# Side-chain requirements of a minibinder against a ubiquitin-like domain

The target is a ubiquitin-like domain-containing protein from Bilateria. The site addressed is a hydrophobic patch, formed by a helix and neighbouring loop and strand residues, with a largely acidic rim.

Target sequence: MVVRSTTMQIFVTGQTLHTLDVSNQDTVLDVKTRIAQLEGLLDCDLVLSCAGISLEDECILSESGVQDKCTLNVTSRLLGGKVHGSLARAGKVRGQTPKVSAT

Starting minibinder, 86 residues: SDENISLEEAIARLARFLESLPAEDQAAVADVRAAIRRVGSVRDGLEALRRFHAAVRRHPDIFRRRAAETIRINLNYYNLKRRYRQ

The predicted pose of the binder on its target:
């Protein structure tokens, strides 16, 4: 299969709005890296999303549904993935409280 | 299925990046290089990546000059940390 690289323009909302010229063969990681460089974020955990759907770093933009003039969103994960790496389950409030003790 | 970077490859890339730093910057990453030499488990590998992340926070001037590589290593660290979360 012959894959054609094309240039497209995307809009990425991070700390500010960025307008990027990218190749449709760039990866999500490439875009995250460019935004992190533009925003001076050397060490942040970033999520790139399109229409509320998080994109995987290794995915190619054209295969992720990203098209010319799309708007993407970049956010930083506040928790860094380690704040609650404990075995305790925070969501185990009594979802099964006895429903009935007949009162 | 697209390939997510393996921990082994992430460590190899980190090691090559650290070797590429100028001699005057090597002291800032000495603990990271030592951690890489001791990697024998997933926990050891994640610890080496964590130490690199901490070194970046301590020495932003060094790593800002190599921002793209630094950012990619730290983004891969976060992905691997989530993959191996226990």
């Amino acid at each position: 299969m012959v894959v054609r690289s094309t240039t497209m323009q995307i809009f990425v909302t991070g700390q500010t709005l960025h307008t990027l010229d990218v190749s449709n063969q760039d990866t999500v990681l490439d875009v995250k890296t460019r935004i992190a460089q533009l925003e001076g974020l050397l060490d942040c955990d970033l999520v790139l999303s399109c229409a509320g759907i998080s994109l995987e770093d290794e995915c190619i933009l054209s295969e992720s549904g990203v098209q010319d003039k799309c708007t993407l969103n970049v956010t930083s994960r506040l928790l860094g993935g380690k704040v609650h790496g404990s075995l305790a389950r925070a969501g185990k409030v009594r979802g099964q409280t006895p429903k009935v003790s007949a009162t | 299925s697209d390939e997510n970077i393996s921990l082994e490859e992430a460590i190899a890339r980190l090691a090559r990046f650290l070797e590429s730093l100028p001699a005057e910057d090597q002291a800032a990453v000495a603990d990271v290089r030592a951690a890489i030499r001791r990697v024998g488990s997933v926990r050891d590998g994640l610890e080496a990546l964590r130490r690199f992340h901490a070194a970046v926070r301590r020495h932003p001037d060094i790593f800002r000059r190599r921002a793209a590589e630094t950012i990619r290593i730290n983004l891969n660290y976060y992905n691997l940390k989530r993959r191996y979360r226990q």

In the starting complex, binder helix 5 lays I71 and L75 on the patch, which includes target L29, A36, L42 and L46. Helix 3 meets target L42 and D43. All structures and outcomes are computed rather than measured in the laboratory. Each mutant is compared with the parent sequence, the best design up to that point.

## 1. H53->R

Taken alone, H53->R is predicted to bind much less tightly than the parent sequence. Binder H53, in helix 3, packs against target D43 and hydrogen-bonds to its backbone. Arginine would seem to suit an aspartate, but the mutant has no reliable pose from which to read new contacts.

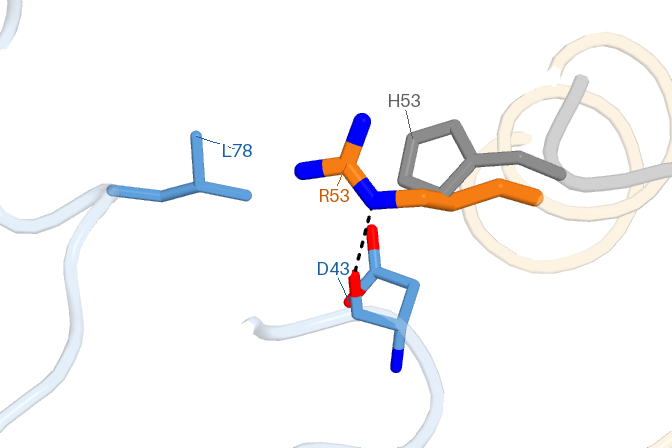
H53->R near target D43 and L78, with the old side chain gray, the new one orange and target residues blue. Here and below, any dashes link polar atoms that lie close in one sampled model; the text goes by what most predictions agree on, which may be fewer bonds.

## 2. H53->R + L75->F

This mutant looks like an improvement in predicted binding and becomes the parent sequence. The pose shifts, and binder R53 packs on target D43 without the backbone hydrogen bond. Binder F75 meets target L29, K32 and L46, as leucine did. Since H53->R alone fares badly, L75->F makes the difference, probably because its ring fills the patch more completely.

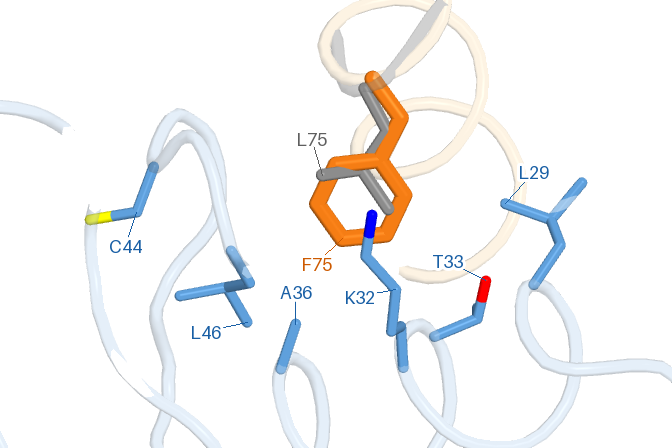
L75->F among target L29, K32 and L46, with the old binder laid onto the new pose.

## 3. T70->F

With T70->F, the parent sequence is expected to remain by far the better binder. Binder T70, in helix 5, only grazes target L42. The mutant cannot be placed with confidence, perhaps because this margin has no room for a ring.

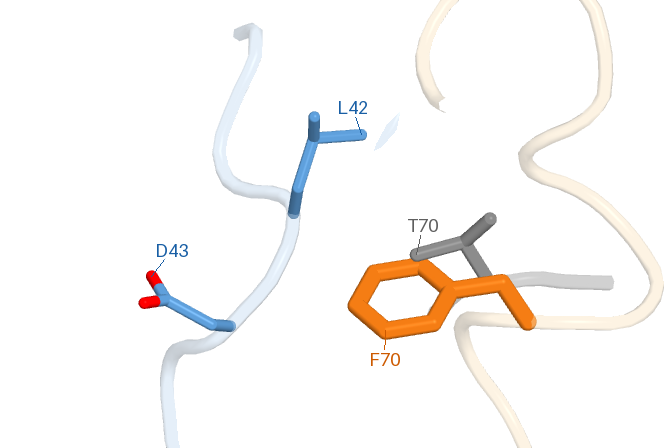
T70->F beside target L42 and D43, laid onto the parent pose.

## 4. R72->F + F75->D

For R72->F + F75->D, the prediction is strongly unfavorable, with no dependable pose. In the parent, binder R72 packs on target L29 and T33 and forms a salt bridge with D30. Losing that bridge and burying a carboxylate at binder position 75 could both be costly.

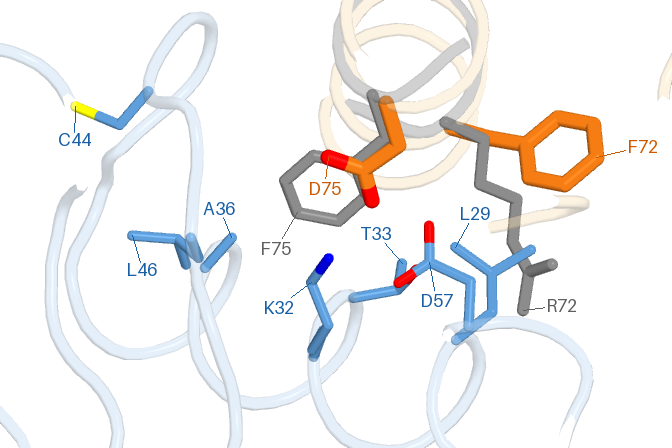
R72->F + F75->D near target L29, K32 and L46, laid onto the parent pose.

## 5. E3->Q + Y78->H

In the model, this mutant may well bind as tightly as the parent, which is retained. Binder Q3 keeps the contact with target E58. Binder H78 still packs on target D45 but loses C44, while both it and R53 gain hydrogen bonds to the target D43 backbone. These changes may offset one another.

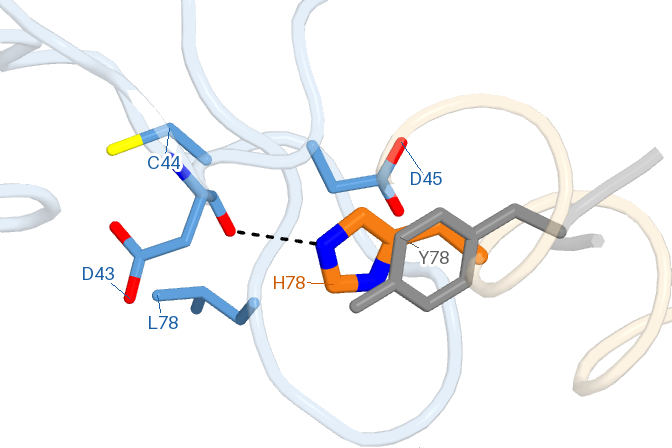
Y78->H beside target D43, C44 and D45.

## 6. F75->M

F75->M looks like a step backward in predicted binding. Methionine reaches the same target residues, L29, K32 and L46, so the list of contacts does not explain the loss. A flexible chain may fill the patch less well than a flat ring.

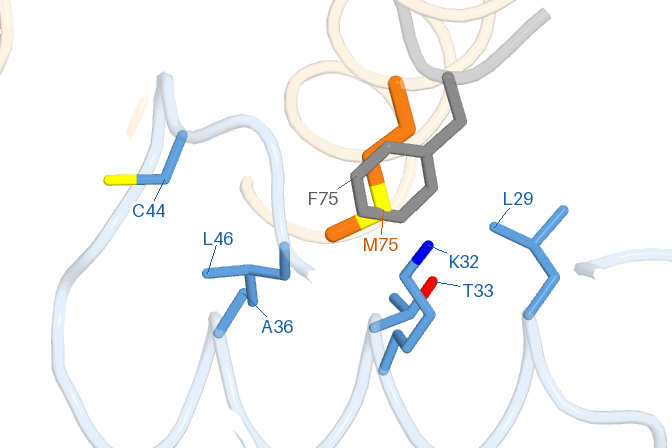
F75->M among target L29, K32 and L46.

## 7. N4->V

The N4->V mutant is expected to match the parent sequence and is not carried forward. Binder N4, in the N-terminal loop, merely brushes target E58, and valine makes no lasting contact. The position appears to contribute little.

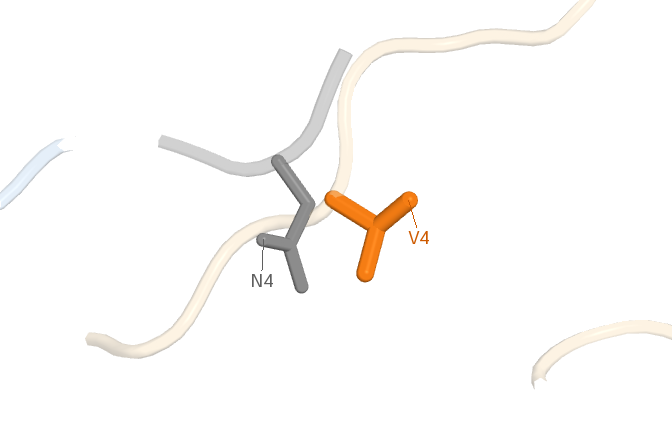
N4->V, with the old binder laid onto the new pose and no target residue near enough to draw.

## 8. R53->H + V56->A

The computed effect of R53->H + V56->A is strongly unfavorable, and the pose becomes uncertain. In the parent, these binder residues pack on target D43 and L42, respectively. Histidine was tolerated in the starting design, so suspicion falls on the shortened residue 56, although that mutation is not isolated.

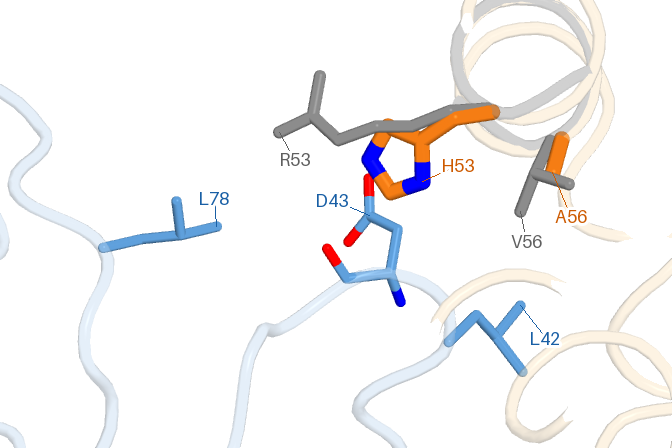
R53->H + V56->A near target L42 and D43, laid onto the parent pose.

## 9. R72->E

On its own, R72->E is predicted to bind less tightly than the parent. Binder E72 keeps target T33 but loses both the packing on L29 and the salt bridge with D30. Shorter reach and a negative charge near that aspartate plausibly both contribute.

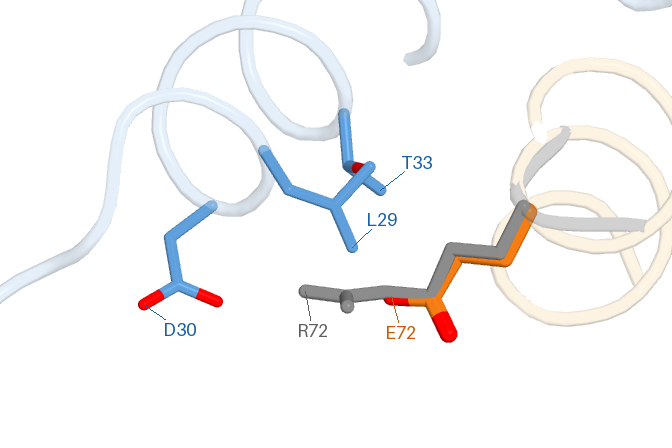
R72->E beside target L29, D30 and T33.

## 10. R82->M

R82->M looks like a setback in modelled binding. Binder R82, in helix 5, forms a salt bridge with target D45 and packs on R77 despite their like charges. Methionine keeps neither contact and only skims target D26 in a different pose, suggesting that the bridge helps orient the helix.

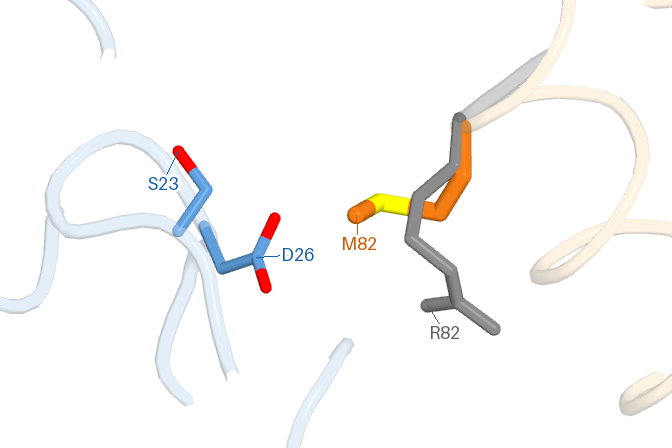
R82->M near target S23 and D26, with the old binder laid onto the new pose.

## 11. R53->Y + N79->H

The parent is expected to far outperform R53->Y + N79->H, for which no credible pose emerges. The mutations replace binder R53, which packs on target D43, and binder N79, which hydrogen-bonds to target D57. Either ring might disturb the acidic rim.

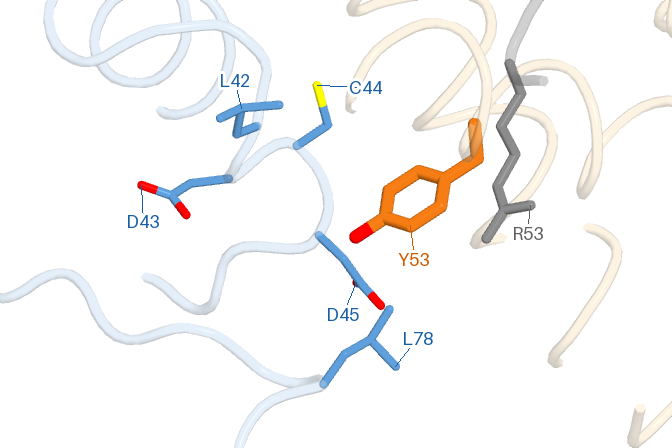
R53->Y near target L42, D43 and D45.

## 12. N4->H + F63->V

N4->H + F63->V is strongly unfavorable in the prediction and leaves the pose unresolved. Binder N4 and F63 make only glancing contact with target E58 and L42, respectively, which explains little. F63, in helix 4, may support the binder's own fold, but its role is not tested separately.

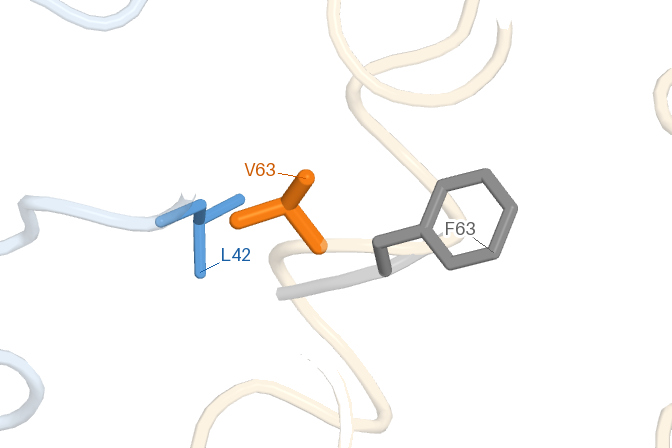
F63->V near target L42, laid onto the parent pose.

## 13. I5->L + R57->F

Taken together, I5->L + R57->F is predicted to weaken binding greatly, with no trustworthy pose. Binder I5 has no steady target contact, and binder R57 lies at the edge of target D43. Removing a positive charge there may matter, though these sparse contacts cannot settle the cause.

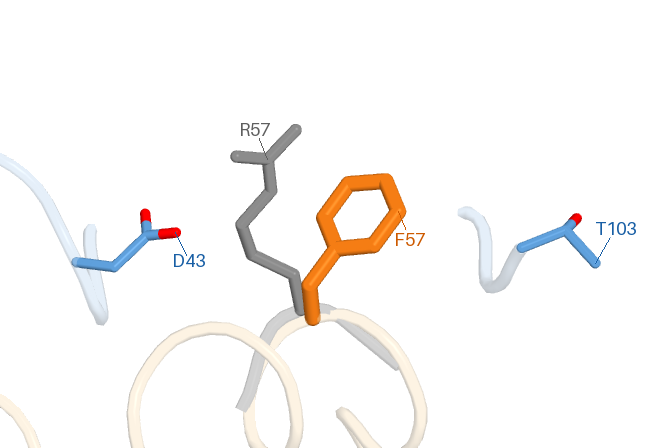
R57->F near target D43 and T103, laid onto the parent pose.

## 14. R82->S

R82->S looks like a large step backward in predicted binding. Serine holds neither target D45 nor R77, and the pose shifts. It fares worse than methionine, suggesting that length matters here as well as charge.

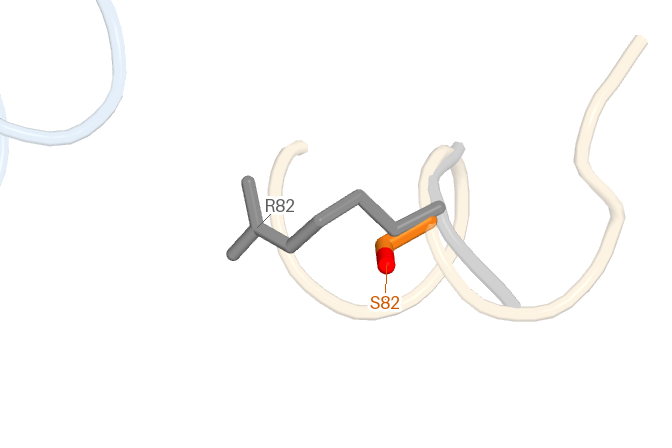
R82->S, with the old binder laid onto the new pose and no target residue within drawing range.

## 15. R66->H

The R66->H mutant is expected to outperform the parent sequence and replaces it. Neither side chain at this binder loop position makes steady target contact. Elsewhere, binder F75 gains target C44, binder E3 packs on target D57 despite their like charges, and binder R72 loses its bridge to target D30. The benefit is presumably indirect, perhaps through how the loop seats helix 5.

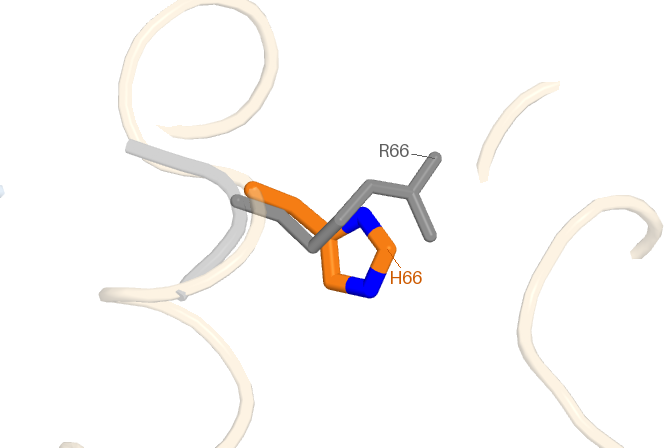
R66->H, with no target residue close enough to draw.

## 16. R72->S

The computed effect of R72->S is strongly unfavorable. Binder R72 now packs only on target L29, which serine scarcely reaches. The pose shifts, and binder E3 loses its packing on target E56 and D57. Because this parent already lacks the D30 bridge, arginine's length probably matters in its own right.

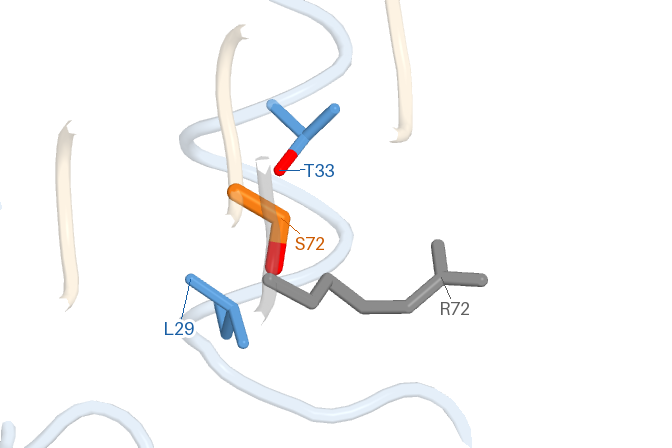
R72->S beside target L29 and T33.

## 17. F75->K + Y78->L

This mutant is predicted to bind far less tightly than the parent and has no well-defined pose. Lysine brings charge to the patch that binder F75 covers, beside target K32. Leucine cannot reproduce binder Y78's hydrogen bond to target D43 and may lose packing on C44, D45 and L78. The two costs cannot be separated.

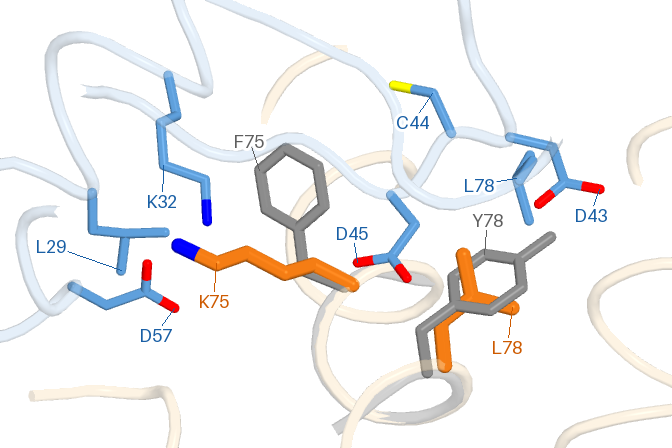
F75->K + Y78->L near target L29, K32, D43 and D45, laid onto the parent pose.

## 18. A67->L

A67->L looks like a major loss in predicted binding. In helix 5, leucine packs on target Q37 and L42, which alanine only grazes. The pose shifts, bringing binder R64 onto target L42 and taking binder E3 away from target D57. The added bulk may displace the helix.

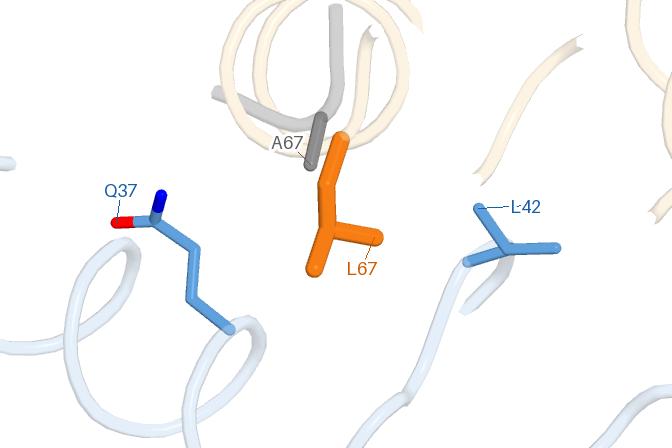
A67->L beside target Q37 and L42.

## What the target wants from a binder

The best design carries H53->R + L75->F + R66->H. It has a confidently modelled interface and is predicted to bind far better than the starting design.

Final sequence: SDENISLEEAIARLARFLESLPAEDQAAVADVRAAIRRVGSVRDGLEALRRFRAAVRRHPDIFRRHAAETIRINFNYYNLKRRYRQ

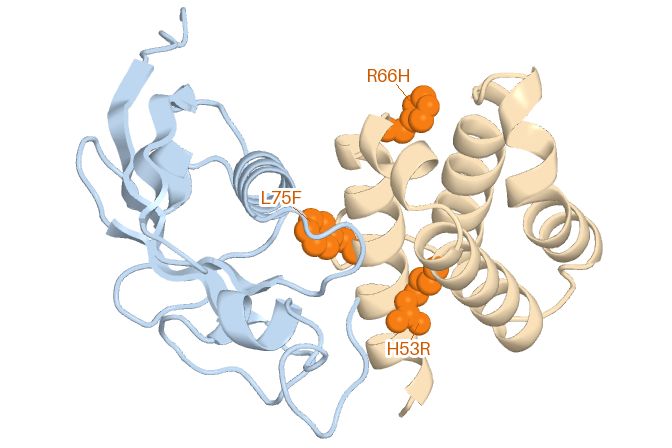
The final complex, with the target pale blue, the binder pale orange and the side chains that differ from the start as orange spheres.

The predictions favor a hydrophobic centre, with an aromatic ring at binder position 75 against target L29, K32, C44 and L46. Binder I71, never varied, covers target T33, A36, Q37 and L42, while binder V56 also rests on L42.

Around this centre, they favor long arginines at binder position 82, for target D45, and position 72, for target L29. Binder R53 pairs with target D43 but is supported only alongside F75. Binder N74, also unvaried, hydrogen-bonds to the target L42 backbone. Position 78 appears to suit a ring capable of hydrogen bonding, and histidine is preferred to arginine at loop position 66.

The predictions disfavor added bulk at binder positions 67 and 70, short side chains at 72 and 82, and a negative charge at 72. Charge at 75 also appears harmful, although that evidence comes only from double mutants.